The target is a Sporulation initiation factor Spo0A C-terminal domain-containing protein from Bacillota.

Target sequence: MNDIFRQIAKENGTTEKAVKEEMQFAIREAMKSAEPEAMAFWNAVAPDGKEPPIEKVIAMIALNVNNRMYN

Starting minibinder: SEEEIIEYLIEAIDFLIEPMKKVIVRIRKRKDEDDEEDEEEVEELIARYIRTIKLLIQLEEKLMDEEILEEIVREELEEEAKKKKKK

Predicted structure:
């Protein structure tokens, strides 16, 4: 997990913290304006309705991709 | 199938990217309707959304790497196992 944030930060000449903050910004914006088709995704990632950390979002995506690889 | 995997990944990241694109469209439309808006402030606001989209595209590219995905999955499963031991 931290490896991808480090790689992206390096590619953009910035810090891992800054990369995570921008991704949290995207999560915040996306949850504010979620369309019905996106709500299933956000309900799975954040069942309590609170803004999830980007690490949790990435983990959920990776688990679902992994399920599709082996099913 | 590989196509279903790629489609899911693209769709999942689009849930983050698409709202950013919609905000940019709204900002530009508002600027076109009100010529007196400060163009520099509008461009700075748009630039933040564009930078964020760039980071999300790079995230998408990383998640297409099978080795990176497997490492993330392994780490998450280990984290879940730790939580079960504490419960």
């Amino acid at each position: 997990m931290n490896d991808i944030f480090r790689q992206i930060a390096k590619e953009n000449g910035t810090t891992e913290k800054a990369v995570k903050e921008e991704m949290q910004f995207a999560i915040r914006e996306a949850m504010k304006s979620a369309e019905p088709e996106a709500m299933a995704f956000w309900n799975a990632v954040a069942p309590d309705g609170k803004e999830p950390p980007i690490e949790k979002v990435i983990a959920m995506i990776a688990l679902n991709v992994n399920n599709r690889m082996y099913n | 199938s590989e196509e279903e995997i790629i489609e899911y990944l693209i769709e999942a990241i689009d849930f983050l990217i698409e709202p950013m694109k919609k905000v940019i469209v709204r900002i530009r439309k508002r600027k076109d309707e009100d010529d007196e808006e400060d163009e520099e402030e509008v461009e700075e606001l748009i630039a933040r959304y564009i930078r964020t989209i760039k980071l999300l595209i790079q995230l998408e590219e990383k998640l297409m790497d099978e080795e990176i995905l497997e490492e993330i999955v392994r780490e998450e499963l280990e984290e879940e196992a730790k939580k079960k031991k504490k419960k």

All structures and binding effects described here are computed; none come from measurements.

The first mutant is p.Glu4Leu + p.Ile5Leu, in the binder's first helix. Glu4 only grazes the target's Arg68, while Ile5 rests against Arg68 and Met69. In the prediction, this binder underperforms the incumbent, the best design so far. Leu4 finds no steady partner, Leu5 merely brushes target Ala62, and binder Tyr8 loses its hold on target Asn64 and Arg68. This end of the helix seems less well seated, though either substitution could be responsible.

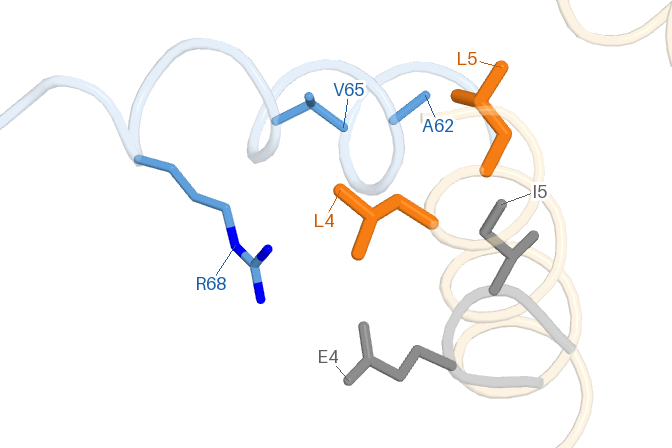
p.Glu4Leu + p.Ile5Leu near target Ala62, Val65 and Arg68, with the old binder laid onto the new pose, old side chains gray, new ones orange and target residues blue. Only one of the repeated predictions is pictured each time, with dashes for its possible hydrogen bonds; the text goes by what most predictions agree on, which may be fewer bonds.

Next is p.Met20Leu + p.Thr52Leu. Met20, in helix 1, lies on the target's Phe25, Ala26 and Glu29; Thr52, in helix 2, hydrogen-bonds to Glu22 and touches Phe25. Carrying these substitutions, the binder is essentially unchanged in predicted binding. Leu20 keeps Ala26 and Glu29 but misses Phe25, while Leu52 packs against Glu22 and Phe25. Extra nonpolar contact may offset the lost hydrogen bond.

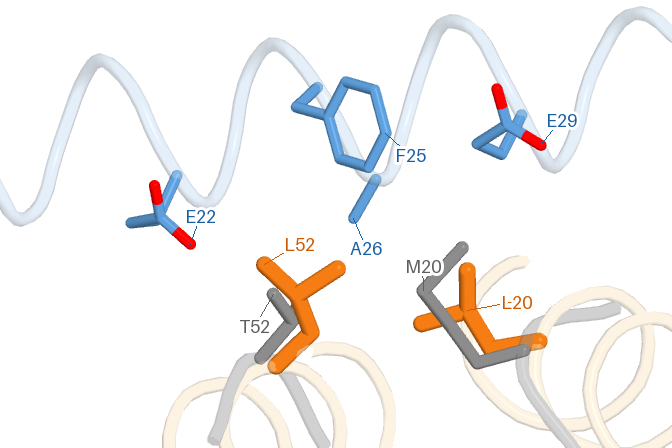
p.Met20Leu + p.Thr52Leu beside target Glu22, Phe25, Ala26 and Glu29.

p.Tyr8Gly + p.Tyr49Lys replaces two aromatic rings. Tyr8 covers the target's Ile61, Asn64, Val65 and Arg68, with a hydrogen bond to Asn64, and Tyr49, in helix 2, leans on Phe25. This variant is expected to bind more weakly than the incumbent. Both new residues make only glancing contact. Glycine has no side chain and tends to loosen helices, and lysine lacks a flat face for Phe25, so both plausibly contribute.

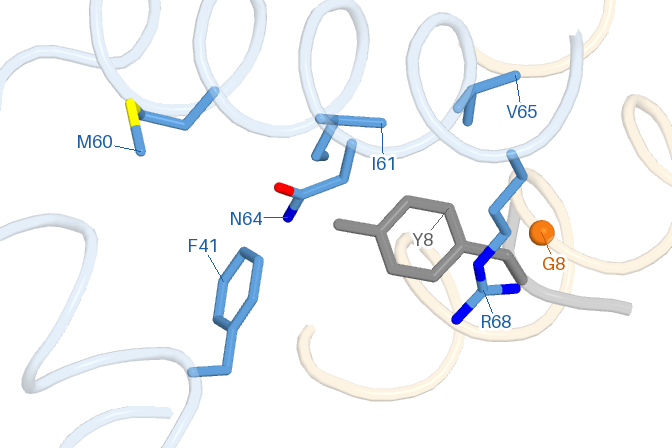
p.Tyr8Gly with target Ile61, Asn64, Val65 and Arg68.

In p.Leu56Ala + p.Val73Leu, the original Leu56 of helix 2 lightly touches the target's Met23 and Ala26, and Val73 of helix 3 sits among Ala62, Leu63 and Asn66. The modelled binder falls short of the incumbent. Ala56 only skims Met23, and Leu73 keeps Leu63 and Asn66 but leaves Ala62. Binder Met20 also slips off target Phe25 and Glu29, and binder Leu59 off target Met23, suggesting that the resized side chains shift how the helices sit.

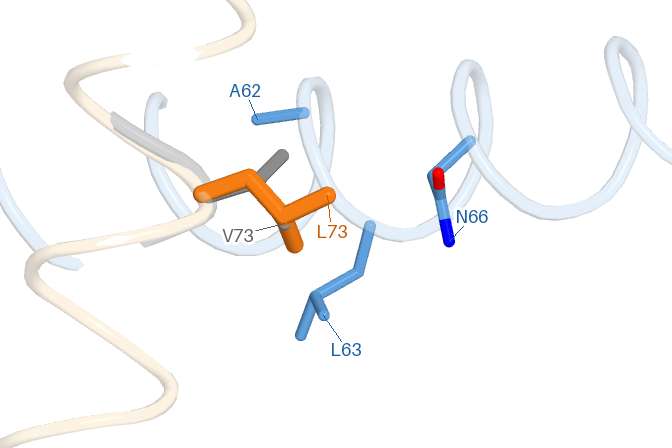
p.Val73Leu beside target Ala62, Leu63 and Asn66.

p.Ile5Leu + p.Phe15Ser alters two points on helix 1: Ile5, on the target's Arg68 and Met69, and Phe15, on Glu37, Ala38 and Phe41. Predicted binding is impaired relative to the incumbent. This time Leu5 packs well, against Val65, Arg68 and Met69, whereas Ser15 abandons the old patch and just reaches target Ala30. A small polar residue leaving a largely hydrophobic surface uncovered is the likely cost, although p.Ile5Leu has now appeared in both this setback and an earlier one.

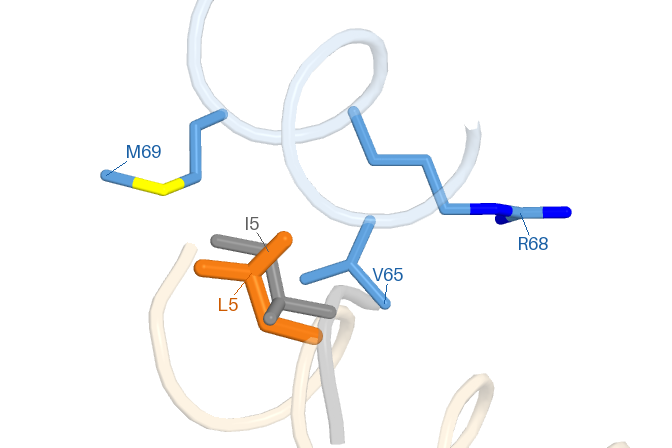
p.Ile5Leu against target Val65, Arg68 and Met69.

Helix 3 hosts p.Leu69Phe + p.Glu76Gly. Leu69 contacts the target's Ala62 and Val65, and Glu76 lies against Ala59 and Leu63. The mutant should show stronger binding, by prediction, and becomes the new incumbent. Phe69 keeps both partners and adds Asn66, while Gly76 hardly meets Leu63. Binder Glu11 gains a salt bridge to target Arg68, though binder Tyr8 lets go of target Ile61 and Asn64. The broader ring may cover its patch better, or removing an acid from beside nonpolar residues may help; the pair leaves this unresolved.

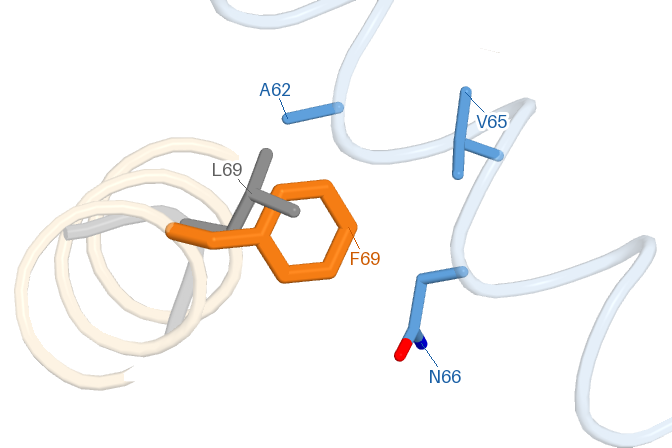
p.Leu69Phe against target Ala62, Val65 and Asn66.

On that new background comes p.Val23Asn + p.Arg48Trp. Val23, in helix 1, is barely in reach of the target's Glu29; Arg48, in helix 2, forms a salt bridge with Glu22 and rests on Phe25. The binder is computed to perform like the incumbent, which stays. Asn23 hydrogen-bonds to Glu29, and Trp48 packs against Glu22 and Phe25. Binder Thr52 loses its hydrogen bond to Glu22, but binder Arg51 takes over the salt bridge, which may explain why Arg48 can be spared.

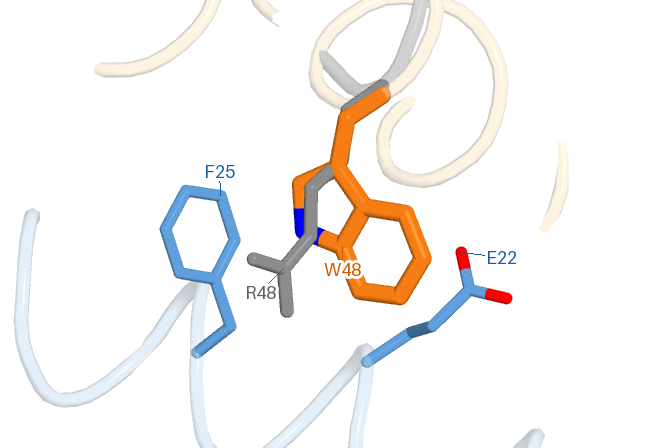
p.Arg48Trp next to target Glu22 and Phe25.

p.Leu9Met + p.Pro19Asp returns to helix 1, where Leu9 touches the target's Val65 and Pro19 touches Ala30. With these substitutions, predicted binding is severely impaired. Met9 moves to target Ala62, and Asp19 remains on Ala30. Binder Ile5 loses target Met69, and binder Tyr8 and Glu11 both lose Arg68. A charge pressed against alanine is probably costly, and the methionine may displace the start of the helix.

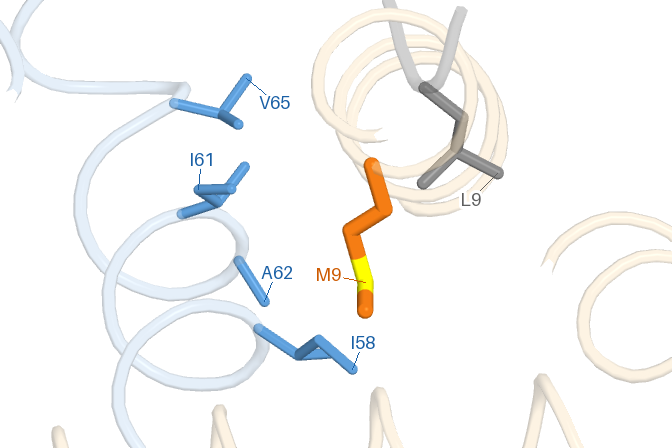
p.Leu9Met among target Ile58, Ile61, Ala62 and Val65.

In p.Glu4Leu + p.Phe15Leu, the outgoing Glu4 has no lasting contact, while Phe15 lies on the target's Glu37, Ala38 and Phe41. This variant is expected to bind more strongly and takes over as the incumbent. Leu4 now packs against target Met69, as does binder Tyr8, and Leu15 holds Ala38 and Phe41. Position 15 apparently needs hydrophobic bulk more than a ring. Leu4 may extend the nonpolar surface, but it found no partner when paired with p.Ile5Leu, so any benefit seems to depend on context.

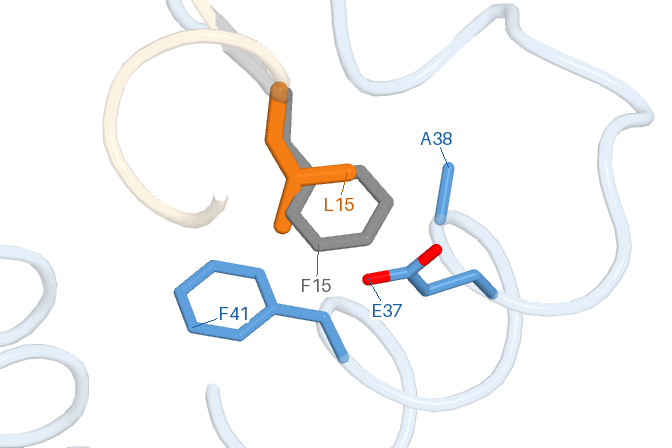
p.Phe15Leu beside target Glu37, Ala38 and Phe41.

The next mutant is p.Thr52Leu + p.Val73Ala. In the incumbent, Thr52 hydrogen-bonds to the target's Glu22 and touches Ala26, and Val73 meets Ala62 and Asn66. The modelled binder underperforms by a wide margin. Leu52 again trades the hydrogen bond for packing on Glu22 and Phe25, and Ala73 retains only Ala62. Since p.Thr52Leu was tolerated earlier, suspicion falls on the shortened side chain at 73, though the background has also changed.

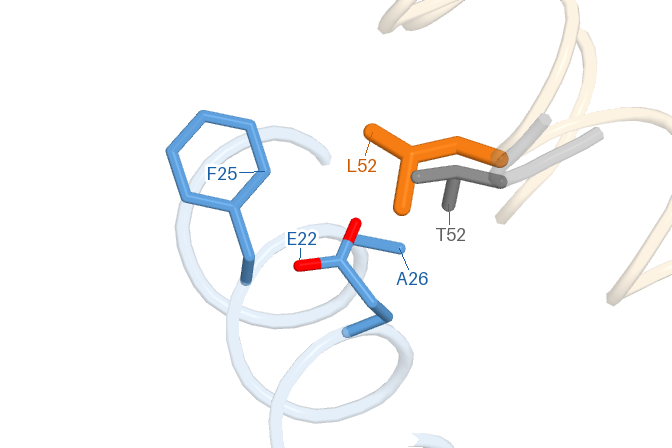
p.Thr52Leu with target Glu22, Phe25 and Ala26.

p.Tyr8Met + p.Leu55Lys replaces Tyr8, now on the target's Val65, Arg68 and Met69, and Leu55, which touches Glu22 from helix 2. Computed binding is about unchanged, so neither substitution is kept. Met8 preserves the tyrosine's contacts, as glycine could not, suggesting that reach and bulk are what count there. Lys55 stretches along target Ile8, Asn12 and Val19 and forms a salt bridge with Glu22, but binder Thr52 loses its hydrogen bond to that glutamate, perhaps cancelling the gain.

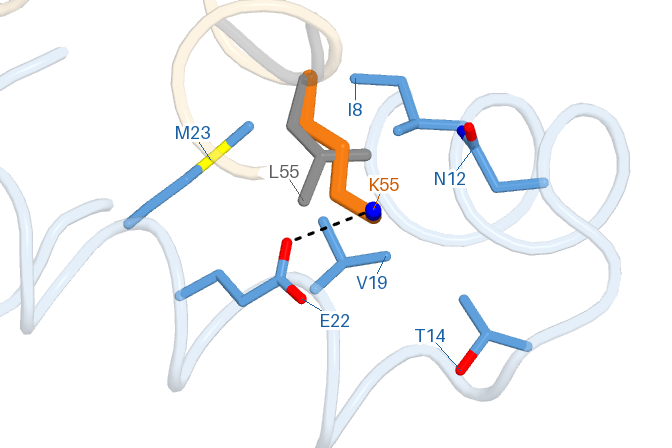
p.Leu55Lys among target Ile8, Asn12, Val19 and Glu22.

In p.Leu56Phe + p.Asp65Glu, Leu56 starts out against the target's Ala26, while Asp65 sits in a loop with no steady partner. The variant is predicted to bind far more weakly than the incumbent. Phe56 reaches target Met23 and Ile54 as well as Ala26, and Glu65 stays clear of the target. The added contacts do not explain the drop. The ring may crowd a space that suits leucine, which would also fit the poorer result when alanine underfilled it.

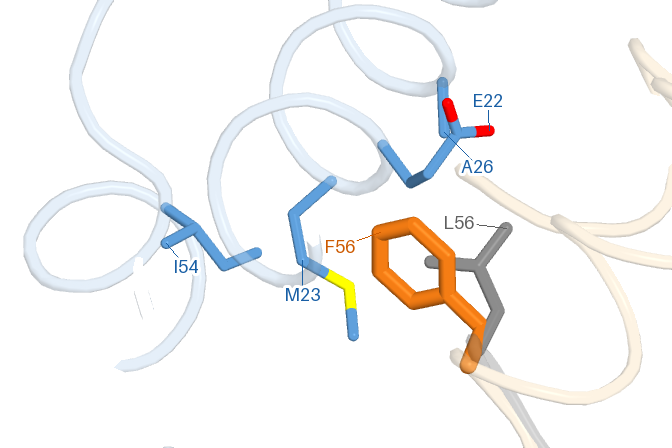
p.Leu56Phe among target Glu22, Met23, Ala26 and Ile54.

p.Glu18Lys + p.Lys87Gln changes a helix 1 residue and the binder's C-terminal residue, neither in steady contact with the target. In the model, the binder matches the incumbent, which is retained. Lys18 forms a salt bridge with Glu35 in a target loop, and Gln87 remains free. An exposed ion pair competes with water, which probably limits its value.

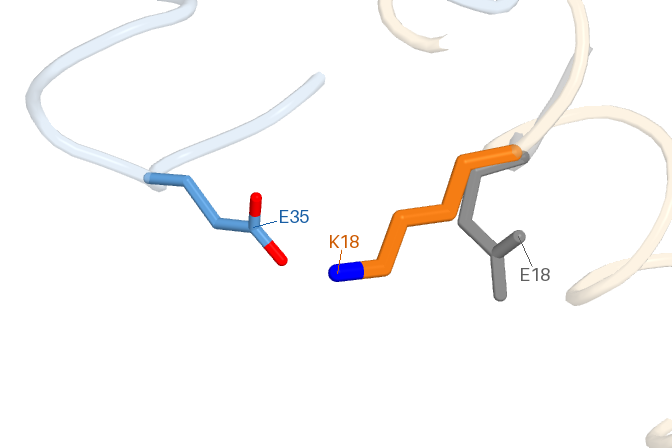
p.Glu18Lys beside target Glu35.

p.Lys54Asn + p.Leu59Pro falls within helix 2. Lys54 only brushes the target's Asn12, whereas Leu59 nestles against Met23 and Ile58. Predicted binding is drastically impaired. No reliable bound arrangement emerges, so there are no new contacts to describe. Proline is the likelier cause: it removes a hydrophobic anchor and, lacking a backbone amide hydrogen, disrupts the middle of a helix.

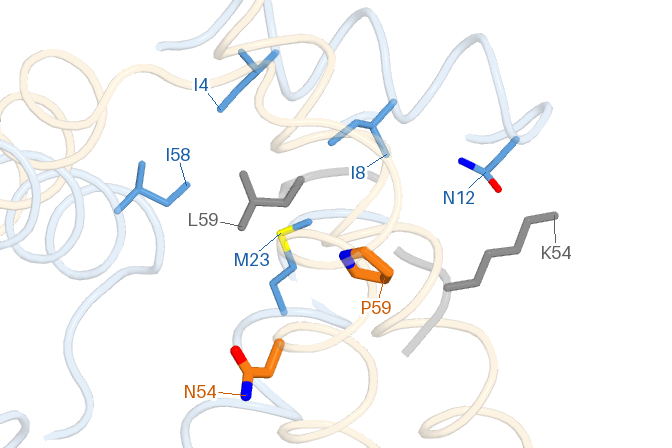
p.Lys54Asn + p.Leu59Pro, laid onto the earlier design's pose, near target Ile8, Asn12, Met23 and Ile58.

p.Ile5Phe + p.Phe69Arg replaces Ile5, on the target's Met69, and Phe69, on Ala62, Val65 and Asn66. This variant is expected to bind less strongly than the incumbent. Phe5 spreads over target Val65, Arg68 and Met69, and Arg69 keeps Ala62 and Val65 while hydrogen-bonding to Asn66. Despite new hydrogen bonds from binder Ser1 and Tyr8, binder Leu4 and Tyr8 lose target Met69, and the salt bridge from binder Glu11 disappears. The new ring may displace its neighbours, and arginine's charge may sit poorly on a mostly nonpolar patch.

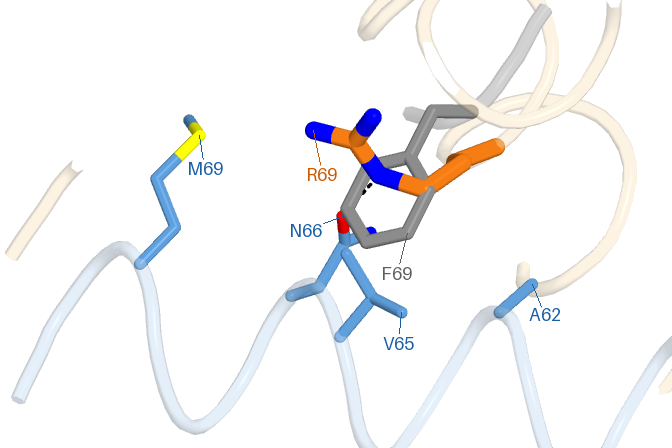
p.Phe69Arg against target Ala62, Val65, Asn66 and Met69.

In p.Leu59Lys + p.Glu75Met, Leu59 again gives up its place on the target's Met23 and Ile58, while Glu75, in helix 3, has only a faint contact with Met1. The computed binder falls far behind the incumbent, and the model cannot place it on the target with confidence. Lysine is comfortable in helices, so the probable problem is a charge in a hydrophobic site. Together with the proline mutant, this points to Leu59 as an anchor, although neither changes it alone.

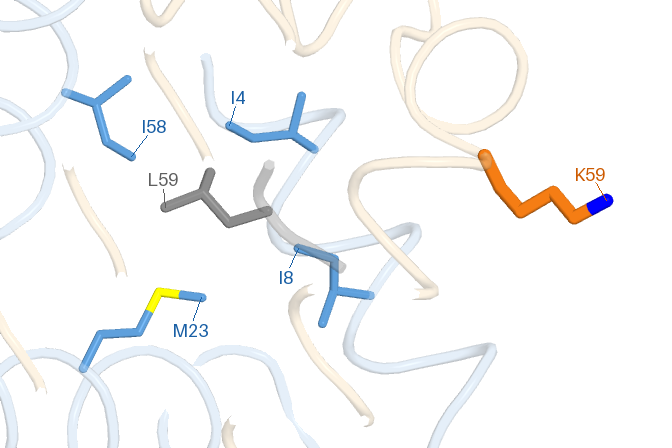
p.Leu59Lys, laid onto the earlier design's pose, near target Ile4, Ile8, Met23 and Ile58.

The best design overall carries p.Glu4Leu + p.Phe15Leu + p.Leu69Phe + p.Glu76Gly. It is predicted to bind far better than the starting design, with a confidently modelled interface.

Final sequence: SEELIIEYLIEAIDLLIEPMKKVIVRIRKRKDEDDEEDEEEVEELIARYIRTIKLLIQLEEKLMDEEIFEEIVREGLEEEAKKKKKK

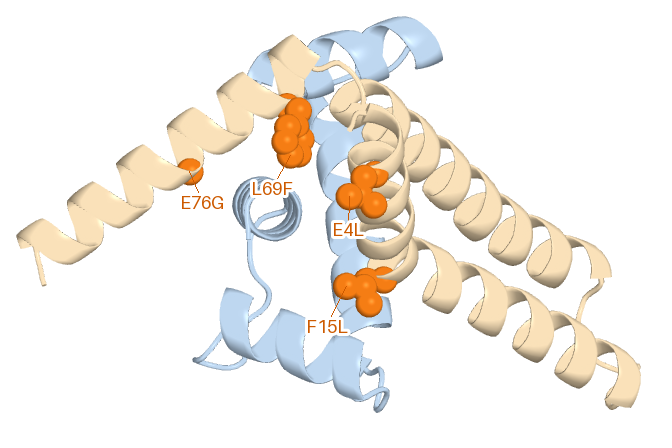
The whole final complex, with the target pale blue, the binder pale orange and side chains that differ from the start as orange spheres.

For this target, the predictions favor well-fitted hydrophobic side chains on all three binder helices. In helix 1, that means Leu4 and Ile5 on the target's Met69, tyrosine or methionine at 8 and leucine at 9 on Val65, Leu15 on Ala38 and Phe41, Leu16 on Ile27 and Trp42, and Pro19 on Ala30. Helix 2 fares best with Leu59 on target Met23 and Ile58, Leu56 on Ala26 and Tyr49 on Phe25. Helix 3 does best with Phe69 and Val73 around target Ala62 and Asn66, alongside Gly76.

The favored design also keeps polar links from binder Glu11 to target Arg68, Thr52 to Glu22, Gln58 to Asn12, and Lys62 to Gln7 and Glu11, but mutants with new salt bridges at binder positions 18 and 55 bring no predicted gain. With the caution that every substitution was tested in a pair, the predictions argue against charges at binder positions 19, 59 and 69, proline at 59, tiny residues at 8 and 15, replacing Ile5, and making 56 or 73 either larger or smaller.